A tryptophan on a loop between two strands, with an arginine and a second tryptophan nearby, is the most distinctive residue of this site. The target was an SCP domain-containing protein from Planctomycetaceae, and the binder a 73-residue minibinder with one strand and three helices.

Target: MTRMKLRGMVLSLFGCAVLFMGAESGTESKPLTEYKLIQQMYASATNHRARSGMFAQQLDEDLCRQAQAWANNMANRNMMYHGGGEQVVGRGYGSPEACVQGWINSPGHRMWVLGGNGRCGFGVQRSWSGQWYYAGVFR

Starting binder: DAVAFEIDYDADDPVDRRIVRRILRLQREFGDPPRGDAHAEVIYRDLVAALMLRRLGERDLAARILAEVDAAD

Backbone model:
Amino acid sequence: MTRMKLRGMVLSLFGCAVLFMGAESGTESKPLTEYKLIQQMYASATNHRARSGMFAQQLDEDLCRQAQAWANNMANRNMMYHGGGEQVVGRGYGSPEACVQGWINSPGHRMWVLGGNGRCGFGVQRSWSGQWYYAGVFR
Amino acid sequence: DAVAFEIDYDADDPVDRRIVRRILRLQREFGDPPRGDAHAEVIYRDLVAALMLRRLGERDLAARILAEVDAAD
Repeated sequence: MTRMKLRGMVLSLFGCAVLFMGAESGTESKPLTEYKLIQQMYASATNHRARSGMFAQQLDEDLCRQAQAWANNMANRNMMYHGGGEQVVGRGYGSPEACVQGWINSPGHRMWVLGGNGRCGFGVQRSWSGQWYYAGVFR
Repeated sequence: DAVAFEIDYDADDPVDRRIVRRILRLQREFGDPPRGDAHAEVIYRDLVAALMLRRLGERDLAARILAEVDAAD
């Protein structure tokens, strides 16, 4: 077995059917940054940062679309899976706040949630089995 | 908006090799991501999806997508 990497670009509106169909859930009229569950994740992360003396990140609509697309992908598959660097994922937490706390309790995830990047985005999706999936993207 | 991807593949697997070869050909011919040909754009999207699904263990779904791609041309 010879592992190789393929790199490229896809259009978010015309990309991978699995990921793209998940991102297309955003055909709603309001931005993802205004969704209650995403706001709760952002508020929790920002509160933890403030308690650590850190600036508030900017909640970014494009990063939310990326994070929500990944949360949708995981929920559709009912599987937790990473898409790459500068990303955190979570499964099975009962609330946005519990998920953010779980990330902060893990050093590998904490480096992003409490890191120096200026922008963030979050996604939250419940699967057909009732399981909750969470994603965070930082840039 | 264009989104970057990075997908692992098995260079010894003939199915993975064929998918990757076709993706690279489309990138060379139409750009990354492919633009300017609606058929090429759909085929590219489906090939990338199929490769991702194979990495997720969804080989049957990927095979169905690949069959649709092959039937289209």

Every structure and binding outcome here came from computational prediction, and none was measured. All swaps were made in the binder, each on the running best. At first that was the starting design, which could not be placed reliably on the target.

## Mutant 1: Phe5 and Glu29

Combining p.Phe5Asp in the strand with p.Glu29Arg in helix 1 gave a predicted loss. One swap traded an aromatic ring for a small acid and the other reversed a charge. Neither design docked convincingly, so no contact explained the result.

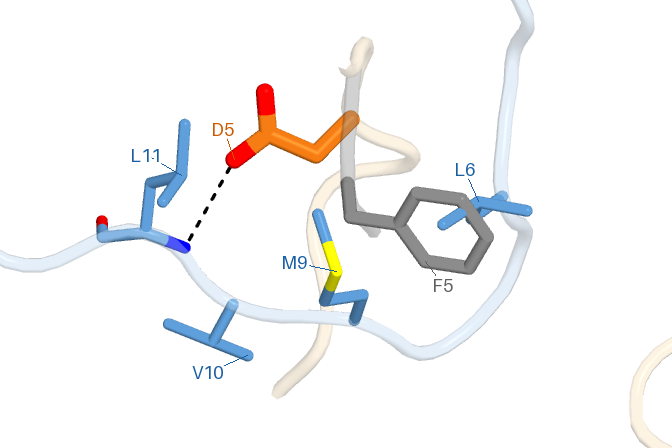
The p.Phe5Asp swap, old binder overlaid on the new pose, with the old side chain gray, the new one orange and target Leu6, Met9, Val10 and Leu11 blue. Here and below, any dashes link polar atoms that lie close in one sampled model; only those that persist from model to model count as bonds in the text.

## Mutant 2: Glu58

With p.Glu58Arg, predicted affinity stayed about level. The loop between helices 2 and 3 exchanged a negative charge for a positive one, but the binder's placement remained uncertain and the swap was not kept.

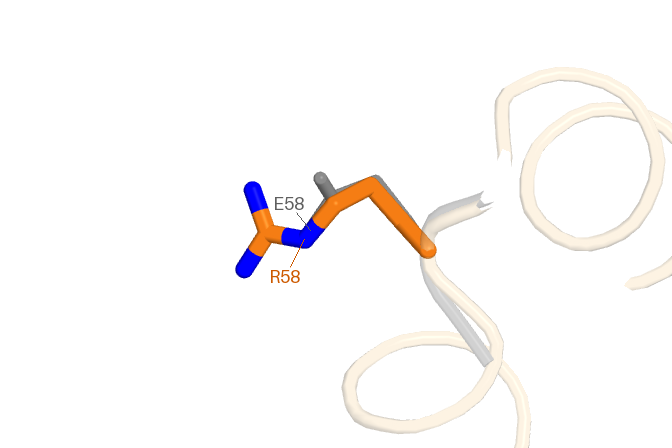
The p.Glu58Arg swap, with no target residue close enough to draw.

## Mutant 3: Glu58

In the same loop, p.Glu58Asp made no appreciable difference to predicted affinity. Shortening the acid by one carbon left the binding mode unresolved, and the starting design remained the running best.

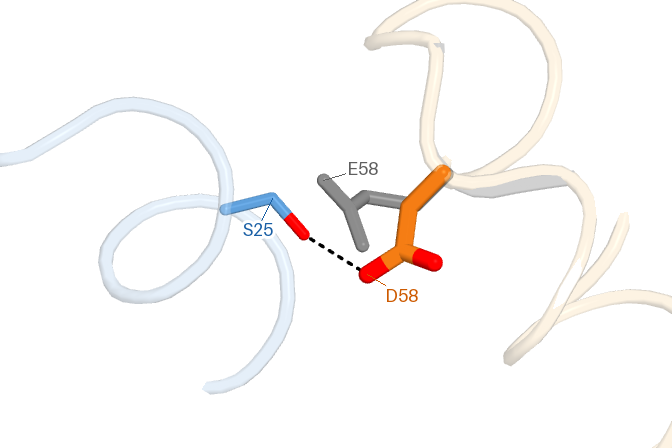
The p.Glu58Asp swap with target Ser25.

## Mutant 4: Glu6 and Glu58

The strand swap p.Glu6Phe and the loop swap p.Glu58Lys together lowered predicted affinity. Two acids gave way to a ring and a base, with no trustworthy interface to show which mattered.

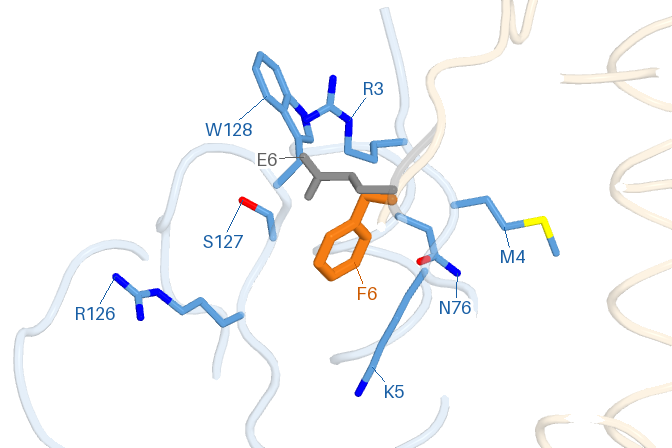
The p.Glu6Phe swap with target residues including Arg3, Lys5, Arg126 and Trp128.

## Mutant 5: Ala4 and Ala11

For p.Ala4Leu in the strand plus p.Ala11Asn in the following loop, the result was a predicted loss. Both side chains grew, one hydrophobic and one polar, but the docking was too uncertain to suggest a cause.

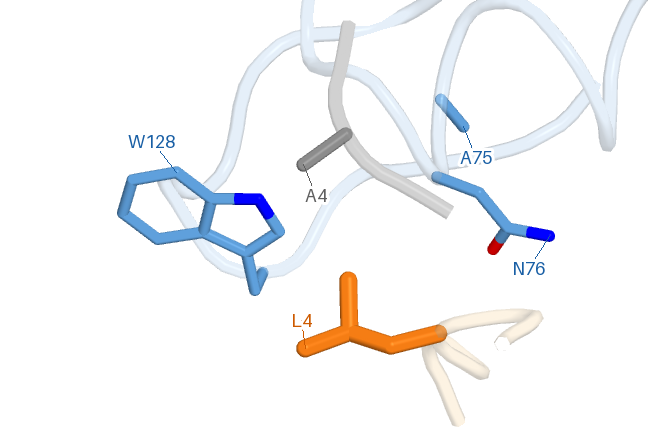
The p.Ala4Leu swap with target Ala75, Asn76 and Trp128.

## Mutant 6: Ile7 and Met52

When p.Ile7Arg in the strand joined p.Met52His in helix 2, predicted affinity fell. Making hydrophobic positions charged or polar can disturb a fold or an interface, though neither complex was defined well enough to tell.

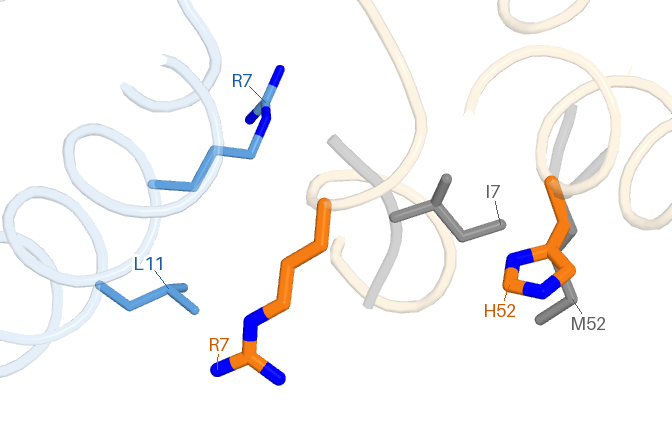
The p.Met52His and p.Ile7Arg swaps with target Arg7 and Leu11.

## Mutant 7: Asp12 and Glu58

Two loop swaps, p.Asp12Met and p.Glu58Asp, produced a predicted loss. Since p.Glu58Asp alone had been neutral, replacing Asp12 with a hydrophobic residue was the likelier cause, although there were no dependable contacts to inspect.

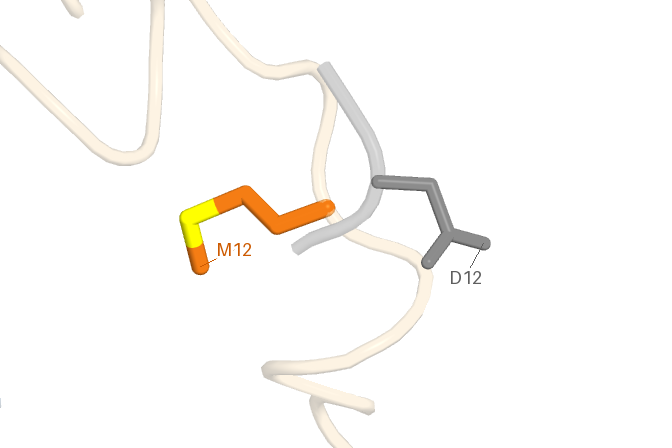
The p.Asp12Met swap, with no target residue within drawing range.

## Mutant 8: Tyr9

On its own, p.Tyr9Met reduced predicted affinity. This strand position apparently preferred the aromatic tyrosine to a flexible thioether, for reasons the uncertain docking did not reveal.

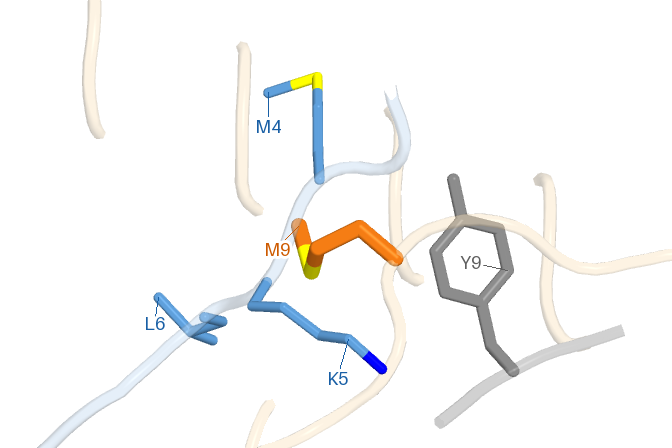
The p.Tyr9Met swap with target Met4, Lys5 and Leu6.

## Mutant 9: Glu6 and Val48

Pairing p.Glu6Gln with p.Val48Tyr led to a predicted loss. The strand lost a charge and helix 2 took on a bulky ring. The binder still had no settled position, and the two effects could not be separated.

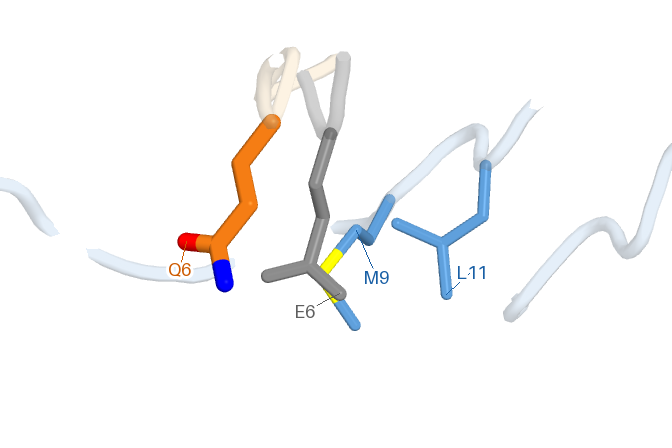
The p.Glu6Gln swap with target Met9 and Leu11.

## Mutant 10: Met52 and Leu56

Two swaps in helix 2, p.Met52Leu and p.Leu56Glu, produced a predicted gain. The previously unplaced binder now had a defined interface. Its Leu52 rested against target Trp128, while its Glu56 formed a salt bridge with target Arg126 and touched target Trp132.

Lying about a helical turn apart, the pair plausibly matched this patch by offering a hydrophobic group to the indole and an acid to the arginine. Neither was tested alone, so they shared the credit. This mutant became the running best.

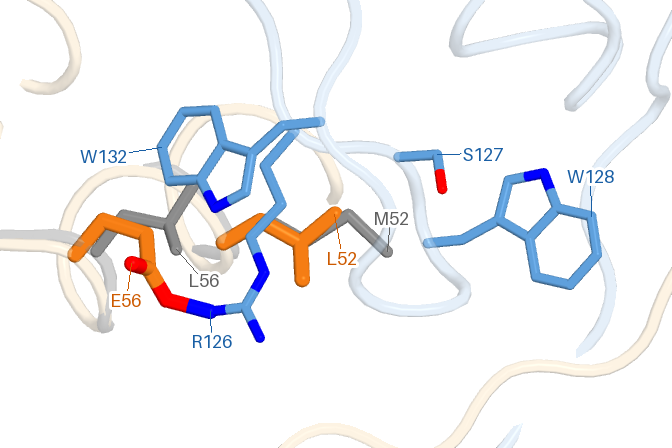
The p.Met52Leu and p.Leu56Glu swaps with target Arg126, Ser127, Trp128 and Trp132.

## Mutant 11: Ile7 and Arg35

After p.Ile7Trp in the strand and p.Arg35Ser in a loop, predicted affinity fell. Binder Ile7 had made a main-chain hydrogen bond with target Leu6, and binder Arg35 had leaned on target Leu11. The mutant no longer docked reliably, perhaps through crowding by tryptophan, lost packing at the short serine, or both.

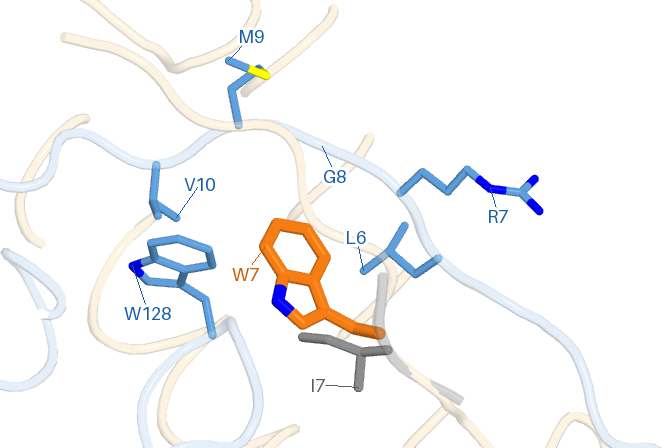
The p.Ile7Trp swap overlaid on the earlier pose, with target Leu6 through Val10 and Trp128.

## Mutant 12: Glu6

The single swap p.Glu6Tyr caused a large predicted loss. From the binder's strand, Glu6 had lain against target Lys5 and Arg7 and formed salt bridges with both. With tyrosine there, the defined binding mode disappeared. This basic stretch of the target seemed to favor an acid, consistent with the losses of the earlier pairs containing p.Glu6Phe and p.Glu6Gln.

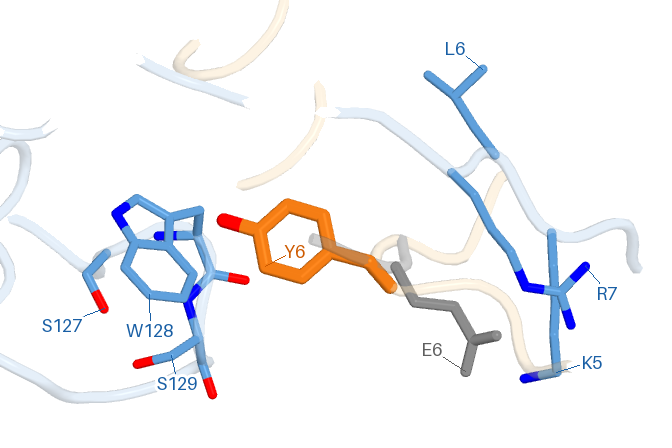
The p.Glu6Tyr swap overlaid on the earlier pose, with target residues including Lys5, Arg7 and Trp128.

## Mutant 13: Phe5

Next door in the strand, p.Phe5Ile lowered predicted affinity. Binder Phe5 had stretched along target Leu6 through Val10, its backbone hydrogen-bonded to that of target Gly8. The mutant's placement was uncertain. Isoleucine is hydrophobic and suits strands, so the ring's broad, flat surface was probably what it lacked.

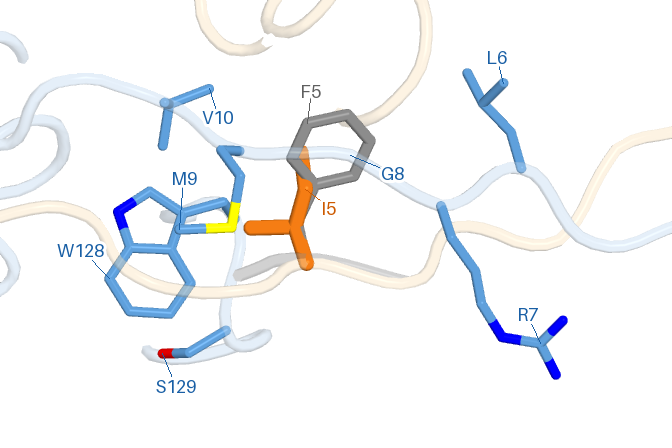
The p.Phe5Ile swap overlaid on the earlier pose, with target Leu6 through Val10, Trp128 and Ser129.

## Mutant 14: Glu29

In helix 1, p.Glu29Arg brought a large predicted gain. Neither residue touched the target consistently, and the contact changes lay elsewhere. The backbone of binder Val42 gained a hydrogen bond to target Asn76, and binder Arg45 gained bonds to that asparagine's side chain and backbone. Binder Glu6 lost its salt bridge with target Lys5.

The charge reversal presumably acted indirectly, though the contacts did not show how. The same swap had been part of the predicted loss in mutant 1, alongside p.Phe5Asp and on a different background, so a losing pair need not condemn both members. Arg29 joined Leu52 and Glu56 in the running best.

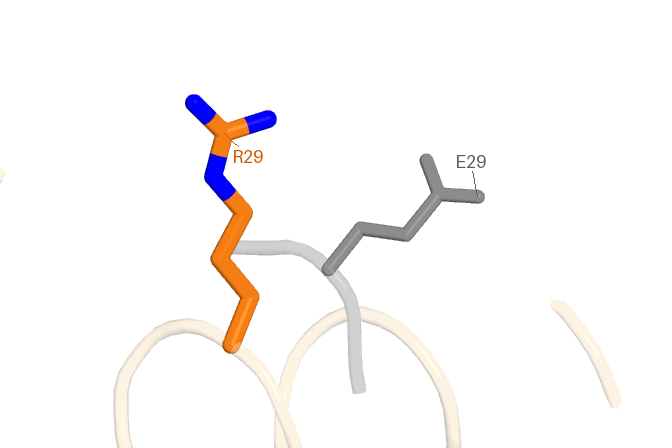
The p.Glu29Arg swap, with no target residue near enough to show.

## Mutant 15: Asp1

With p.Asp1Tyr at the binder's N terminus, predicted affinity fell sharply. Tyrosine kept the main-chain hydrogen bond to target Ser12 and added packing against Ser12 and Phe14. In helix 3, however, binder Arg64 lost its hydrogen bond to target Tyr35, and binder Ile65 left target Gln125. Those distant losses may have outweighed both the new packing and the end of a like-charge approach between binder Arg64 and target Arg65.

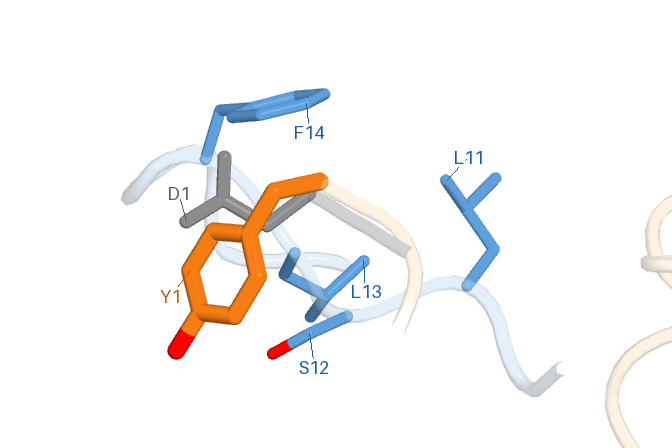
The p.Asp1Tyr swap with target Leu11, Ser12, Leu13 and Phe14.

## Mutant 16: Pro33 and Arg45

Together, p.Pro33Met in a loop and p.Arg45Gln in helix 2 gave a large predicted loss. Methionine covered target Met9, Val10 and Leu11, as proline had. Arg45 had lain against target Val10, Asn76 and Trp128 and hydrogen-bonded to Asn76, whereas the shorter glutamine only grazed Val10, Leu11 and Asn76.

The binder also shifted. Its Val3 reached target Ser12 and its Gln27 bonded to the backbone of target Arg7, while its Asp32 let go of target Gly8 and Met9. Losing the arginine's contacts looked the likelier cause, but this pair could not establish that.

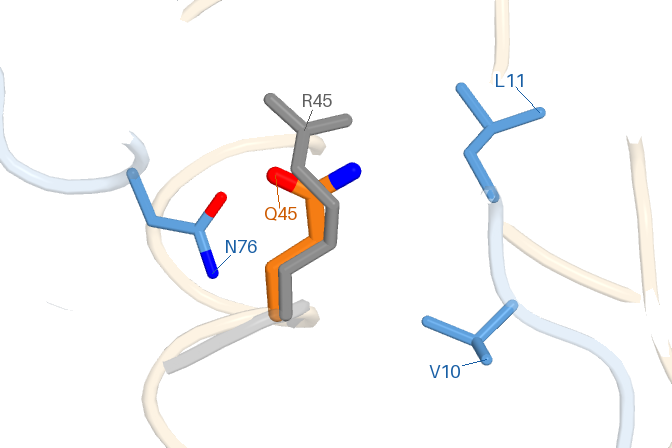
The p.Arg45Gln swap, old binder overlaid on the new pose, with target Val10, Leu11 and Asn76.

## Mutant 17: Arg45 and Glu56

The helix 2 swaps p.Arg45Trp and p.Glu56Asn sent predicted affinity steeply down, and no credible docking remained. Tryptophan probably could not reproduce the arginine's hydrogen bonds to target Asn76, and neutral asparagine could not keep the salt bridge with target Arg126. Either change might have been responsible.

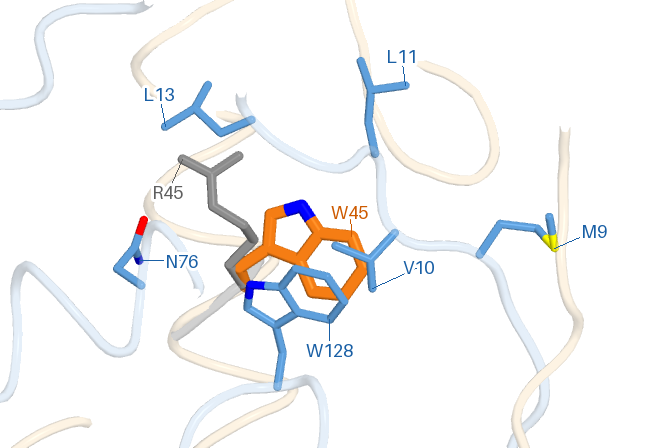
The p.Arg45Trp swap overlaid on the earlier pose, with target residues including Val10, Asn76 and Trp128.

## Mutant 18: Pro33

The loop swap p.Pro33Val left predicted affinity essentially unchanged. Valine, similarly compact and nonpolar, retained proline's contacts with target Met9, Val10 and Leu11. Binder Gln27 bonded to the backbone of target Arg7, and binder Leu52 gained packing and a backbone hydrogen bond with target Arg126.

Binder Asp32 again released target Gly8 and Met9, this time at no net cost, which pointed further toward p.Arg45Gln as the trouble in mutant 16. The running best kept its proline.

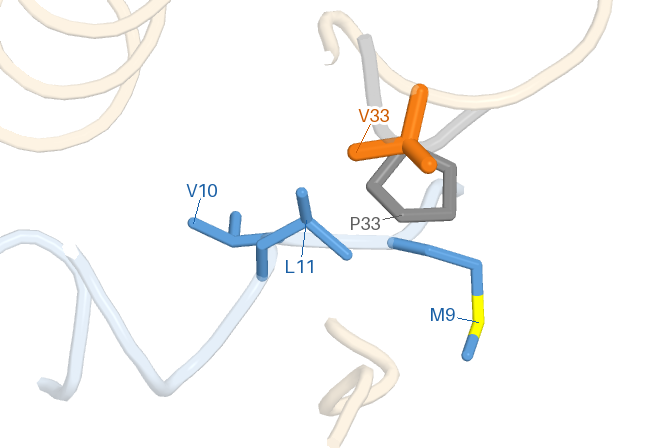
The p.Pro33Val swap with target Met9, Val10 and Leu11.

## Mutant 19: Ile7

Back in the strand, p.Ile7Met resulted in a large predicted loss. The main-chain hydrogen bond with target Leu6 survived, but the binder moved. Its Val3 came off target Trp128, its Val42 lost the bond to target Asn76, and its Arg45 parted from target Val10. Isoleucine's compact, beta-branched shape may have held the strand in place, an idea consistent with the losing pairs that put arginine or tryptophan here.

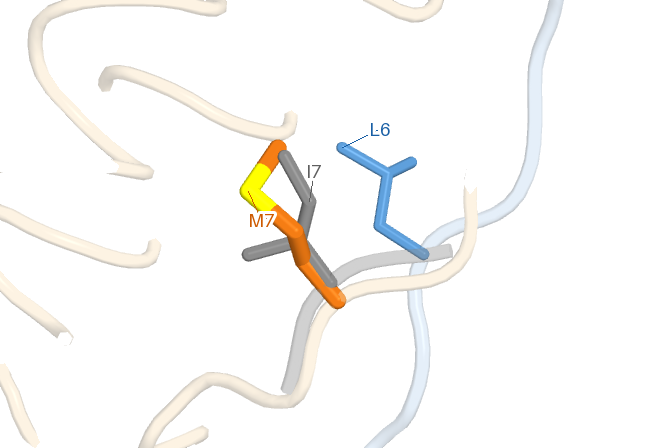
The p.Ile7Met swap, old binder overlaid on the new pose, with target Leu6.

## What the target wanted

The best design overall was mutant 14, carrying p.Glu29Arg, p.Met52Leu and p.Leu56Glu. It showed a large predicted gain over the start and a confidently modelled interface.

Final binder: DAVAFEIDYDADDPVDRRIVRRILRLQRRFGDPPRGDAHAEVIYRDLVAALLLRREGERDLAARILAEVDAAD

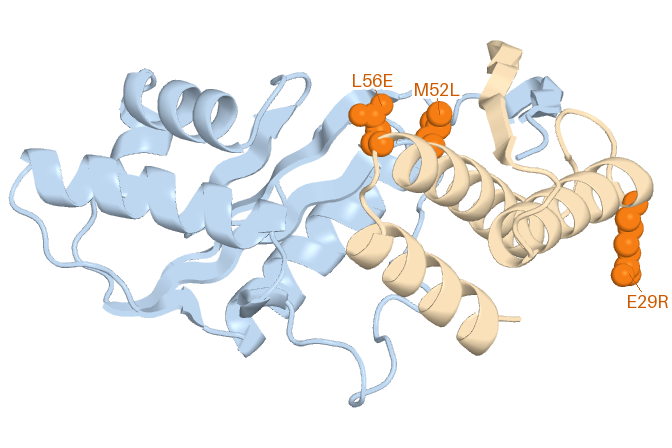
The whole final complex, target pale blue and binder pale orange, with side chains that differ from the start as orange spheres.

The predictions favored a binder strand paired backbone to backbone with the target's N-terminal segment, from Thr2 to Ser12. On that strand they preferred an aromatic Phe5, an acidic Glu6 beside target Lys5 and Arg7, and a beta-branched Ile7. Binder Tyr9 lay along target Met4 through Leu6, and binder Asp8 added salt bridges to target Arg3 and Lys5.

On helix 2, the favored set was a long hydrogen-bond donor, Arg45, for target Asn76, a hydrophobic Leu52 for target Trp128, and an acidic Glu56 for target Arg126, although these positions were only changed in pairs. In helix 1, Arg29 was strongly preferred to glutamate despite having no steady contact of its own.

Binder position 33 accepted proline or valine. Position 58 looked tolerant only before the binder docked reliably, and its Glu58 ended up in a salt bridge with target Lys36, so that freedom may not carry over. The predictions argued against removing the acids that faced the target's basic residues, replacing Arg45, putting tyrosine at the binder's N terminus, and treating the strand's hydrophobic side chains as interchangeable.